Mutating a nanobody against the bacterial bleomycin resistance protein

The target, bleomycin resistance protein: MNASRMNPILPVSDLPHVVAVLTSILGRRATFVDGERWAQFDLGGGRLALAAGGAAEDGPALAVKVSRLDATVARLRADGYRVGDTGRGPHERSATVTVDGATGWSVVLYEPLEP

The starting nanobody (VHH): QVQLVESGGSLVQPGGSLRLSCAASGRTSSLYAMGWFRQAPGKEREFVAAINLSGGSANYADSAKGRFTLSRDNTKNTVYLQMNSLKPDDTAVYYCAASTSYYGAFWLFFYKYWGQGTQVTVSS

Numbering runs sequentially along each chain, so these are not Kabat or IMGT positions. All structures and outcomes here came from computational prediction, and none was measured.

The site spanned a set of target strands carrying I9, F32, W38, E92, V108 and Y110, a loop around G87 to H91, and a helical stretch with acidic E57 and D58. The nanobody covered the strands mainly with CDR3. Its framework residues R45 and F47 made backbone hydrogen bonds with target R88, and R27 in CDR1 formed a salt bridge with target E57. All mutations were in the binder, and in CDR3 unless noted.

Step 1 was Y103G/L108F, and predicted binding held. Y103 had rested against target F32, D34 and W38, whereas glycine only grazed W38. F108 kept leucine's contact with target G87 and its backbone hydrogen bond to target E92. The tyrosine ring seemed dispensable, unless F108 masked its loss. The starting design remained the running best.

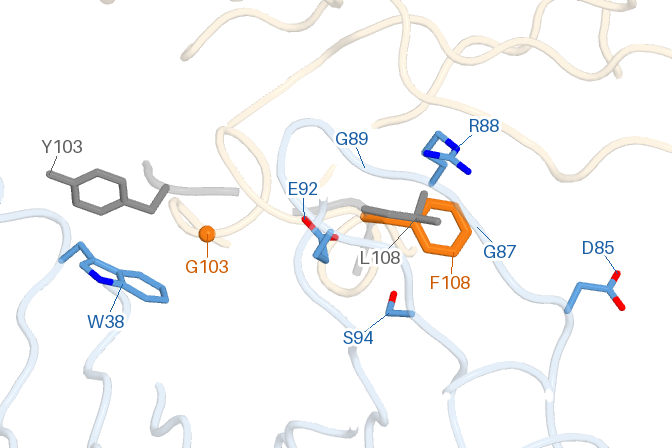
Y103G/L108F near target W38, G87 and E92, with old side chains gray, new ones orange and target residues blue. Each close-up shows one of several predicted models, with close polar atoms joined by dashes; the description keeps to bonds found in a majority of the models.

Step 2 gave reason to expect that Y102W/F110Y would make binding much weaker. Y102 had lain against target D34, and F110 against target I9 and W38. The variant could not be placed reliably, leaving no new contacts to read. A hydroxyl may suit that nonpolar patch poorly, though the bulkier tryptophan could also have contributed.

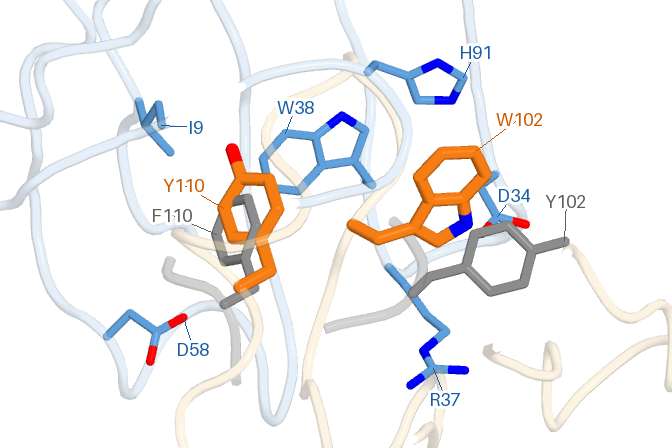
Y102W/F110Y with target I9, D34, R37 and W38.

Given T100V/F110L in step 3, the nanobody was predicted to bind far worse. Valine removed the hydroxyl from a residue beside target G54, and leucine took the aromatic ring away from target I9 and W38. No dependable complex emerged. Both replacements were hydrophobic, which suggested that greasiness alone was not enough at one or both positions.

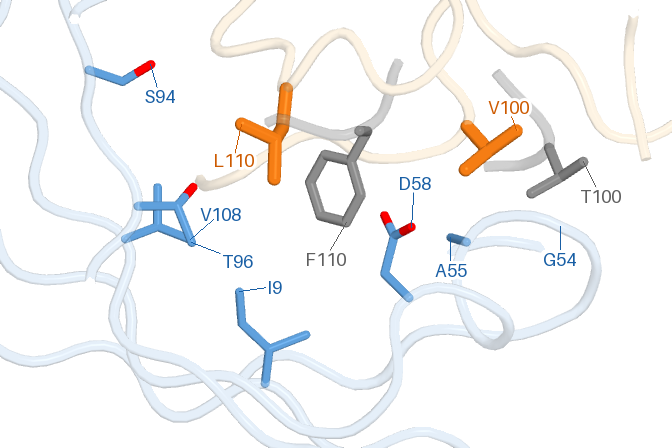
T100V/F110L with target I9, G54, D58 and V108.

With Y102R/F106Q in step 4, modelled binding stayed about level. R102 kept tyrosine's contact with target D34 and added a salt bridge to it, while Q106 lay against target H91 as phenylalanine had. Both positions apparently accepted a long polar side chain, but the new charge pair came with no net gain, and neither mutation was kept.

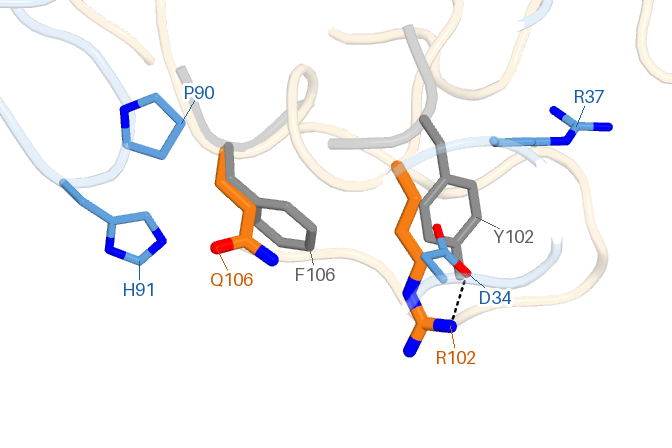
Y102R/F106Q with target D34, R37, P90 and H91.

In step 5, W107L/L108E was expected to make binding much weaker. W107 had covered target E92 and Y110, and L108 had sat on target G87 with its backbone bonded to E92. The variant had no trustworthy placement. A carboxylate so near target E92 could have been repelled, and losing the large ring may have cost packing too.

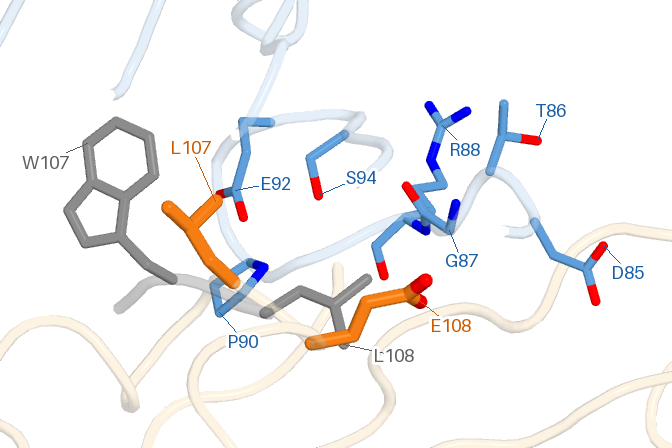
W107L/L108E laid onto the earlier pose, near target G87, E92 and S94.

Once given Y102N/F110E in step 6, the binder looked likely to bind far worse. Asparagine shortened the side chain that had met target D34, and glutamate put a charge where phenylalanine had met target I9 and W38. The binding mode was unresolved, but the cost of stripping water from a carboxylate on a nonpolar surface was a plausible cause.

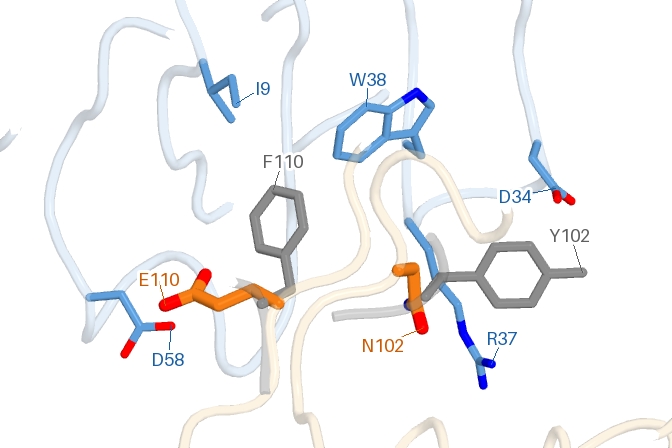
Y102N/F110E laid onto the earlier pose, near target I9, D34 and W38.

Step 7 brought Y103I/K112Y, and computed binding worsened sharply, with no reliable complex. Y103 had contacted target F32, D34 and W38, and K112 had lain against target D58. Since glycine had been tolerated at 103, I would suspect the lost positive charge first, although a branched isoleucine could have caused trouble of its own.

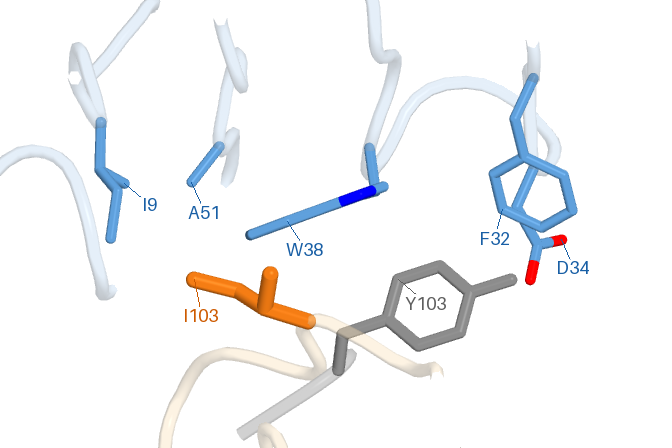
Y103I laid onto the earlier pose, near target F32, D34 and W38.

For W107S/F109L in step 8, the prediction was much weaker binding. S107 hydrogen-bonded to target E92 but gave up tryptophan's packing on target E92 and Y110. L109 touched target S94 and V108, where phenylalanine had touched A61 and V108. Binder L108 also lost its backbone bond to target E92, and K112 moved from target D58 to E57. The new polar contacts apparently could not replace what was lost.

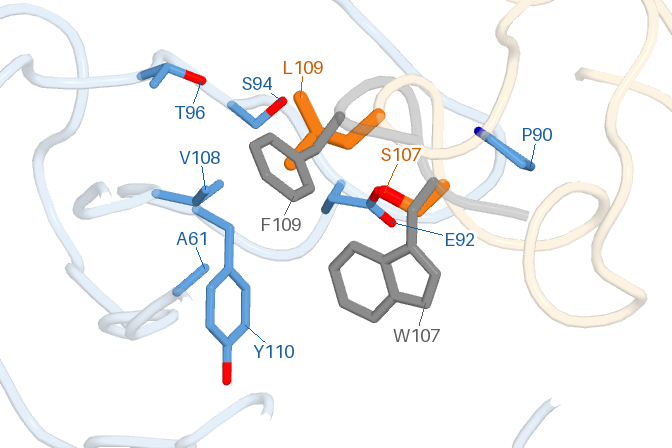
W107S/F109L with target E92, S94, V108 and Y110.

With S101T/F110R in step 9, the nanobody was likewise predicted to bind far worse, and its position on the target became uncertain. S101 had only brushed target W38 and A55, and threonine was a modest change. The likelier problem was a charged arginine replacing the ring against target I9 and W38.

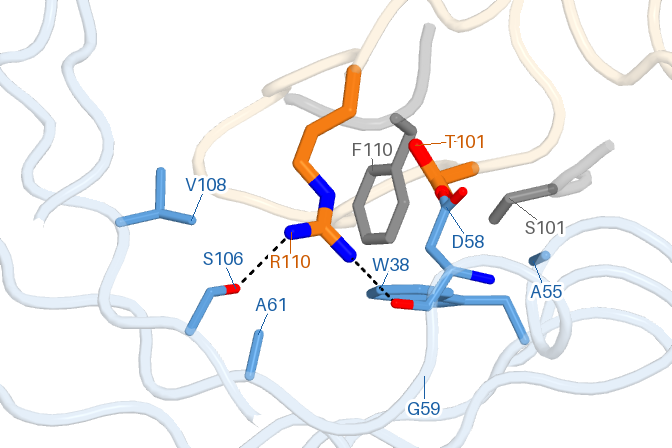
S101T/F110R with target W38, A55, D58 and V108.

Step 10 paired a CDR2 mutation with one in CDR3, N59S/F106D, and modelled binding fell steeply. Both original residues had faced target H91, N59 only faintly. No credible complex remained to explain the drop. Glutamine had been tolerated at 106, so aspartate's charge or shorter reach may have mattered, but N59S could not be excluded.

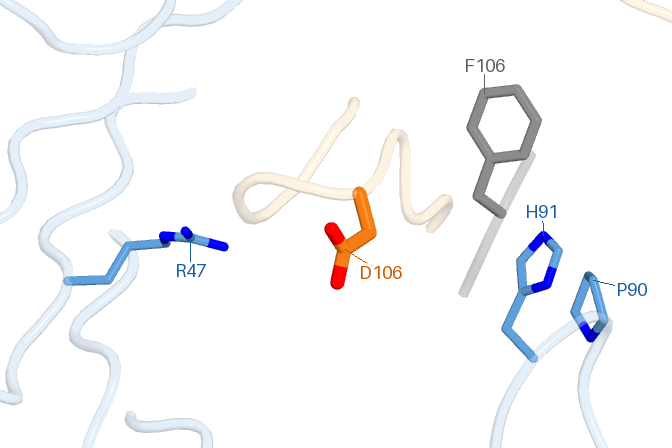
F106D laid onto the earlier pose, near target R47, P90 and H91.

In step 11 there was reason to expect that N59Q/Y102R would make binding weaker. Q59 turned a faint contact with target H91 into a hydrogen bond, R102 again added a salt bridge to target D34, and T100 gained a bond to the backbone of target A55. These contacts did not explain the decline, though comparison with step 4 cast some suspicion on N59Q.

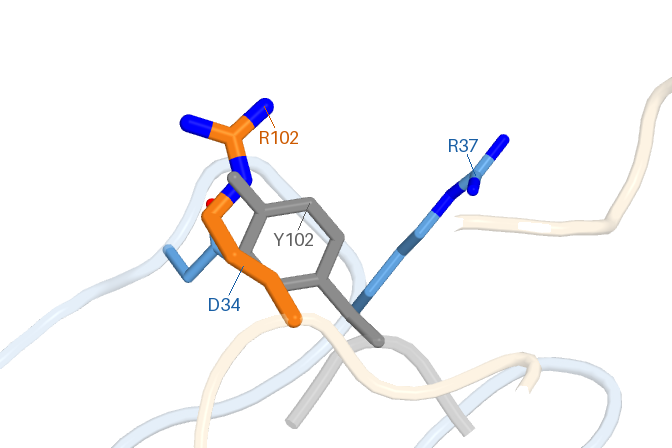
Y102R with target D34 and R37.

Given F106R/W107N in step 12, the binder was expected to bind far worse. The aromatic rings that had met target H91, E92 and Y110 both gave way to polar groups, and no convincing placement was found. As in steps 5 and 8, losing the ring at 107 was a reasonable suspect. The starting design was still the running best.

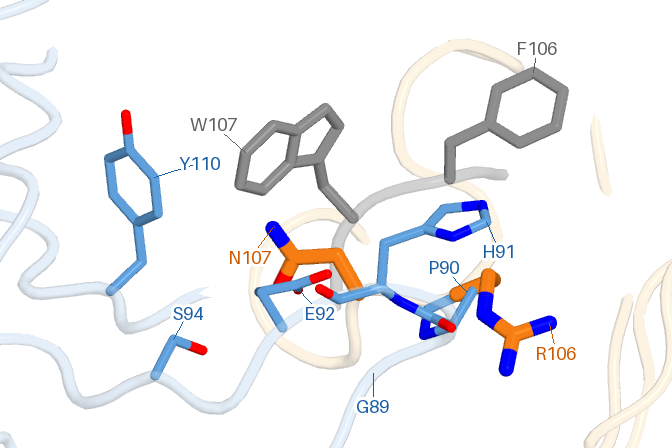
F106R/W107N laid onto the earlier pose, near target H91, E92 and Y110.

Step 13 was L108F/F109A, and predicted binding improved. F108 reached target T86 as well as G87 and kept the backbone bond to target E92. A109 gave up target A61 but settled against target S94, A95 and V108, adding a backbone hydrogen bond to S94. The small side chain may have let the main chain approach that strand. Elsewhere, binder Y32 gained contacts with target D34 and W38, and T100 bonded to target D58. The credit belonged to the pair, which became the running best.

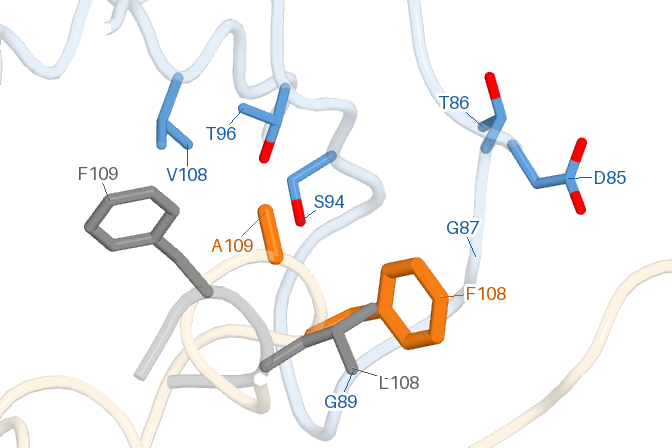
L108F/F109A with target T86, G87, S94 and V108.

On that new background, F108E/F110V in step 14 was expected to make binding much weaker. F108 had covered target T86 and G87, and F110 had been lying against target I9 and V108. The variant's pose was unreliable. An acid near target E92 and a valine too short for the hydrophobic patch were both plausible causes.

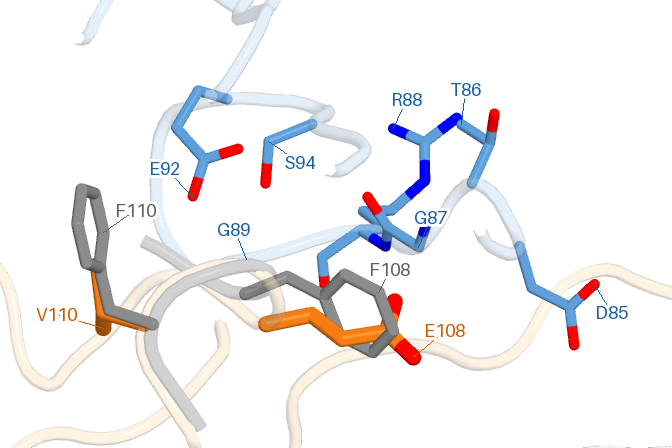
F108E/F110V laid onto the earlier pose, near target T86, G87 and E92.

With T100S/K112M in step 15, the nanobody looked likely to bind far worse and could not be placed with confidence. Both original residues had engaged target D58, T100 by a hydrogen bond and K112 by a salt bridge. Serine kept a hydroxyl while methionine had no charge, so the lost salt bridge seemed the stronger explanation.

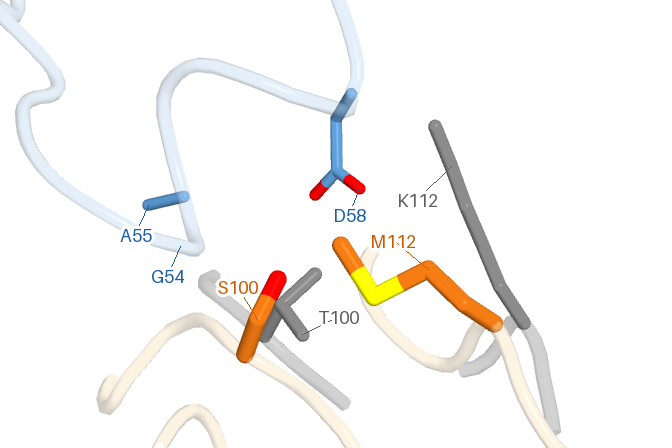
T100S/K112M laid onto the earlier pose, near target G54, A55 and D58.

Step 16 tried F106D/F110L, and computed binding worsened greatly, leaving no interpretable interface. F106 had only skimmed target P90, H91 and E92, whereas F110 had been seated on target I9 and V108. Each mutation had already appeared in a much poorer pair, so the added acid, the lost ring at 110 or both could have been responsible.

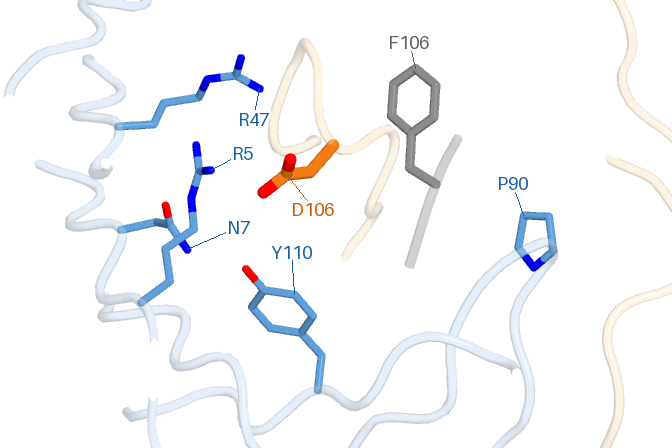
F106D laid onto the earlier pose, near target R47, P90 and Y110.

Step 17 gave reason to expect that W107F/F108W would make binding much weaker. F107 kept tryptophan's contacts with target E92 and Y110. W108 spread beyond target T86 and G87 to D85 and S94, hydrogen-bonding to the S94 backbone. Meanwhile, binder Y32 lost its hold on target D34 and W38. The larger ring may have gained local contacts by shifting the rest of the nanobody.

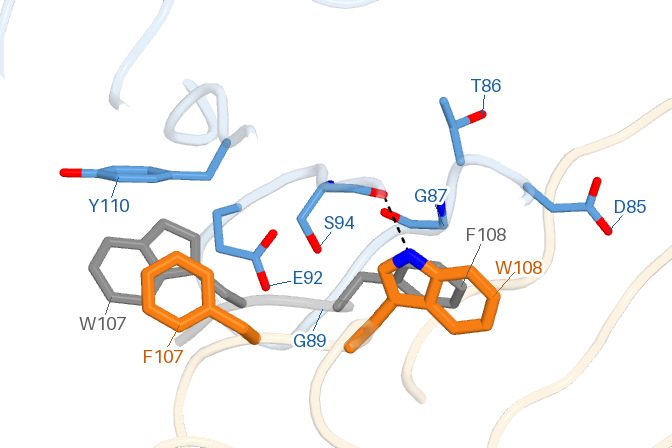
W107F/F108W with target D85, T86, E92, S94 and Y110.

Given A105L/W107F in step 18, the binder was predicted to bind better, and both mutations were kept. L105 only grazed target P90, as alanine had, and F107 again met target E92 and Y110. Binder T100 regained contact with target G54, but the contacts offered little explanation for the gain. The result did point to F108W as the likelier liability in step 17.

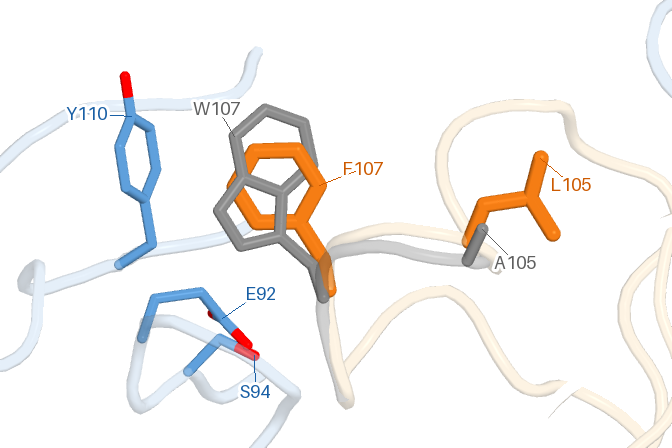
A105L/W107F with target E92, S94 and Y110.

The overall best design carried A105L/W107F/L108F/F109A. It had a confidently modelled interface and was predicted to bind far better than the start.

Its sequence: QVQLVESGGSLVQPGGSLRLSCAASGRTSSLYAMGWFRQAPGKEREFVAAINLSGGSANYADSAKGRFTLSRDNTKNTVYLQMNSLKPDDTAVYYCAASTSYYGLFFFAFYKYWGQGTQVTVSS

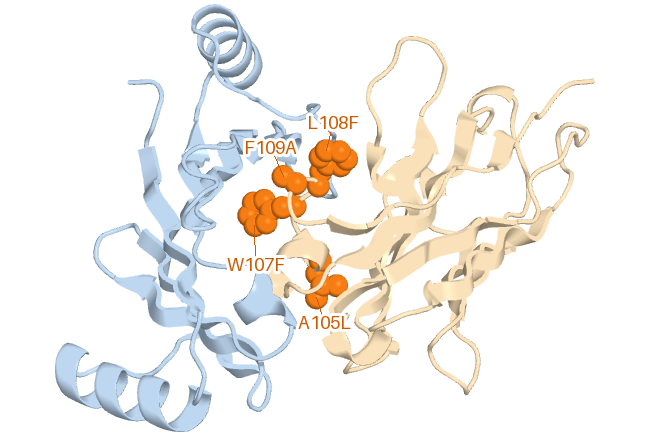
The whole final complex, with the target pale blue, the binder pale orange and the side chains of A105L/W107F/L108F/F109A as orange spheres.

For this target, the predictions favored an interface built around binder positions 107 to 110. That meant an aromatic ring at 107 against target E92 and Y110, phenylalanine at 108 over target T86 and G87, alanine at 109 close to target S94, and phenylalanine at 110 on target I9 and V108. Backbone hydrogen bonds from 108 and 109 tied this segment to target E92 and S94. Around it, the favored design kept T100's hydroxyl and K112's positive charge at target D58, Y32 at target D34, R27 at target E57, and the framework backbone along target R88. Positions 102, 103 and 106 tolerated some changes, and leucine at 105 was favored together with F107.

The predictions disfavored every pair that replaced F110, K112, T100 or N59, removed the aromatic ring at 107, put an acid at 106 or 108, or enlarged 108 to tryptophan. Since mutations always came in pairs, these single-position preferences remain inferences. Overall, the predictions favored well-fitted rings and close backbone contact, while extra side-chain hydrogen bonds or salt bridges were no assurance of a gain.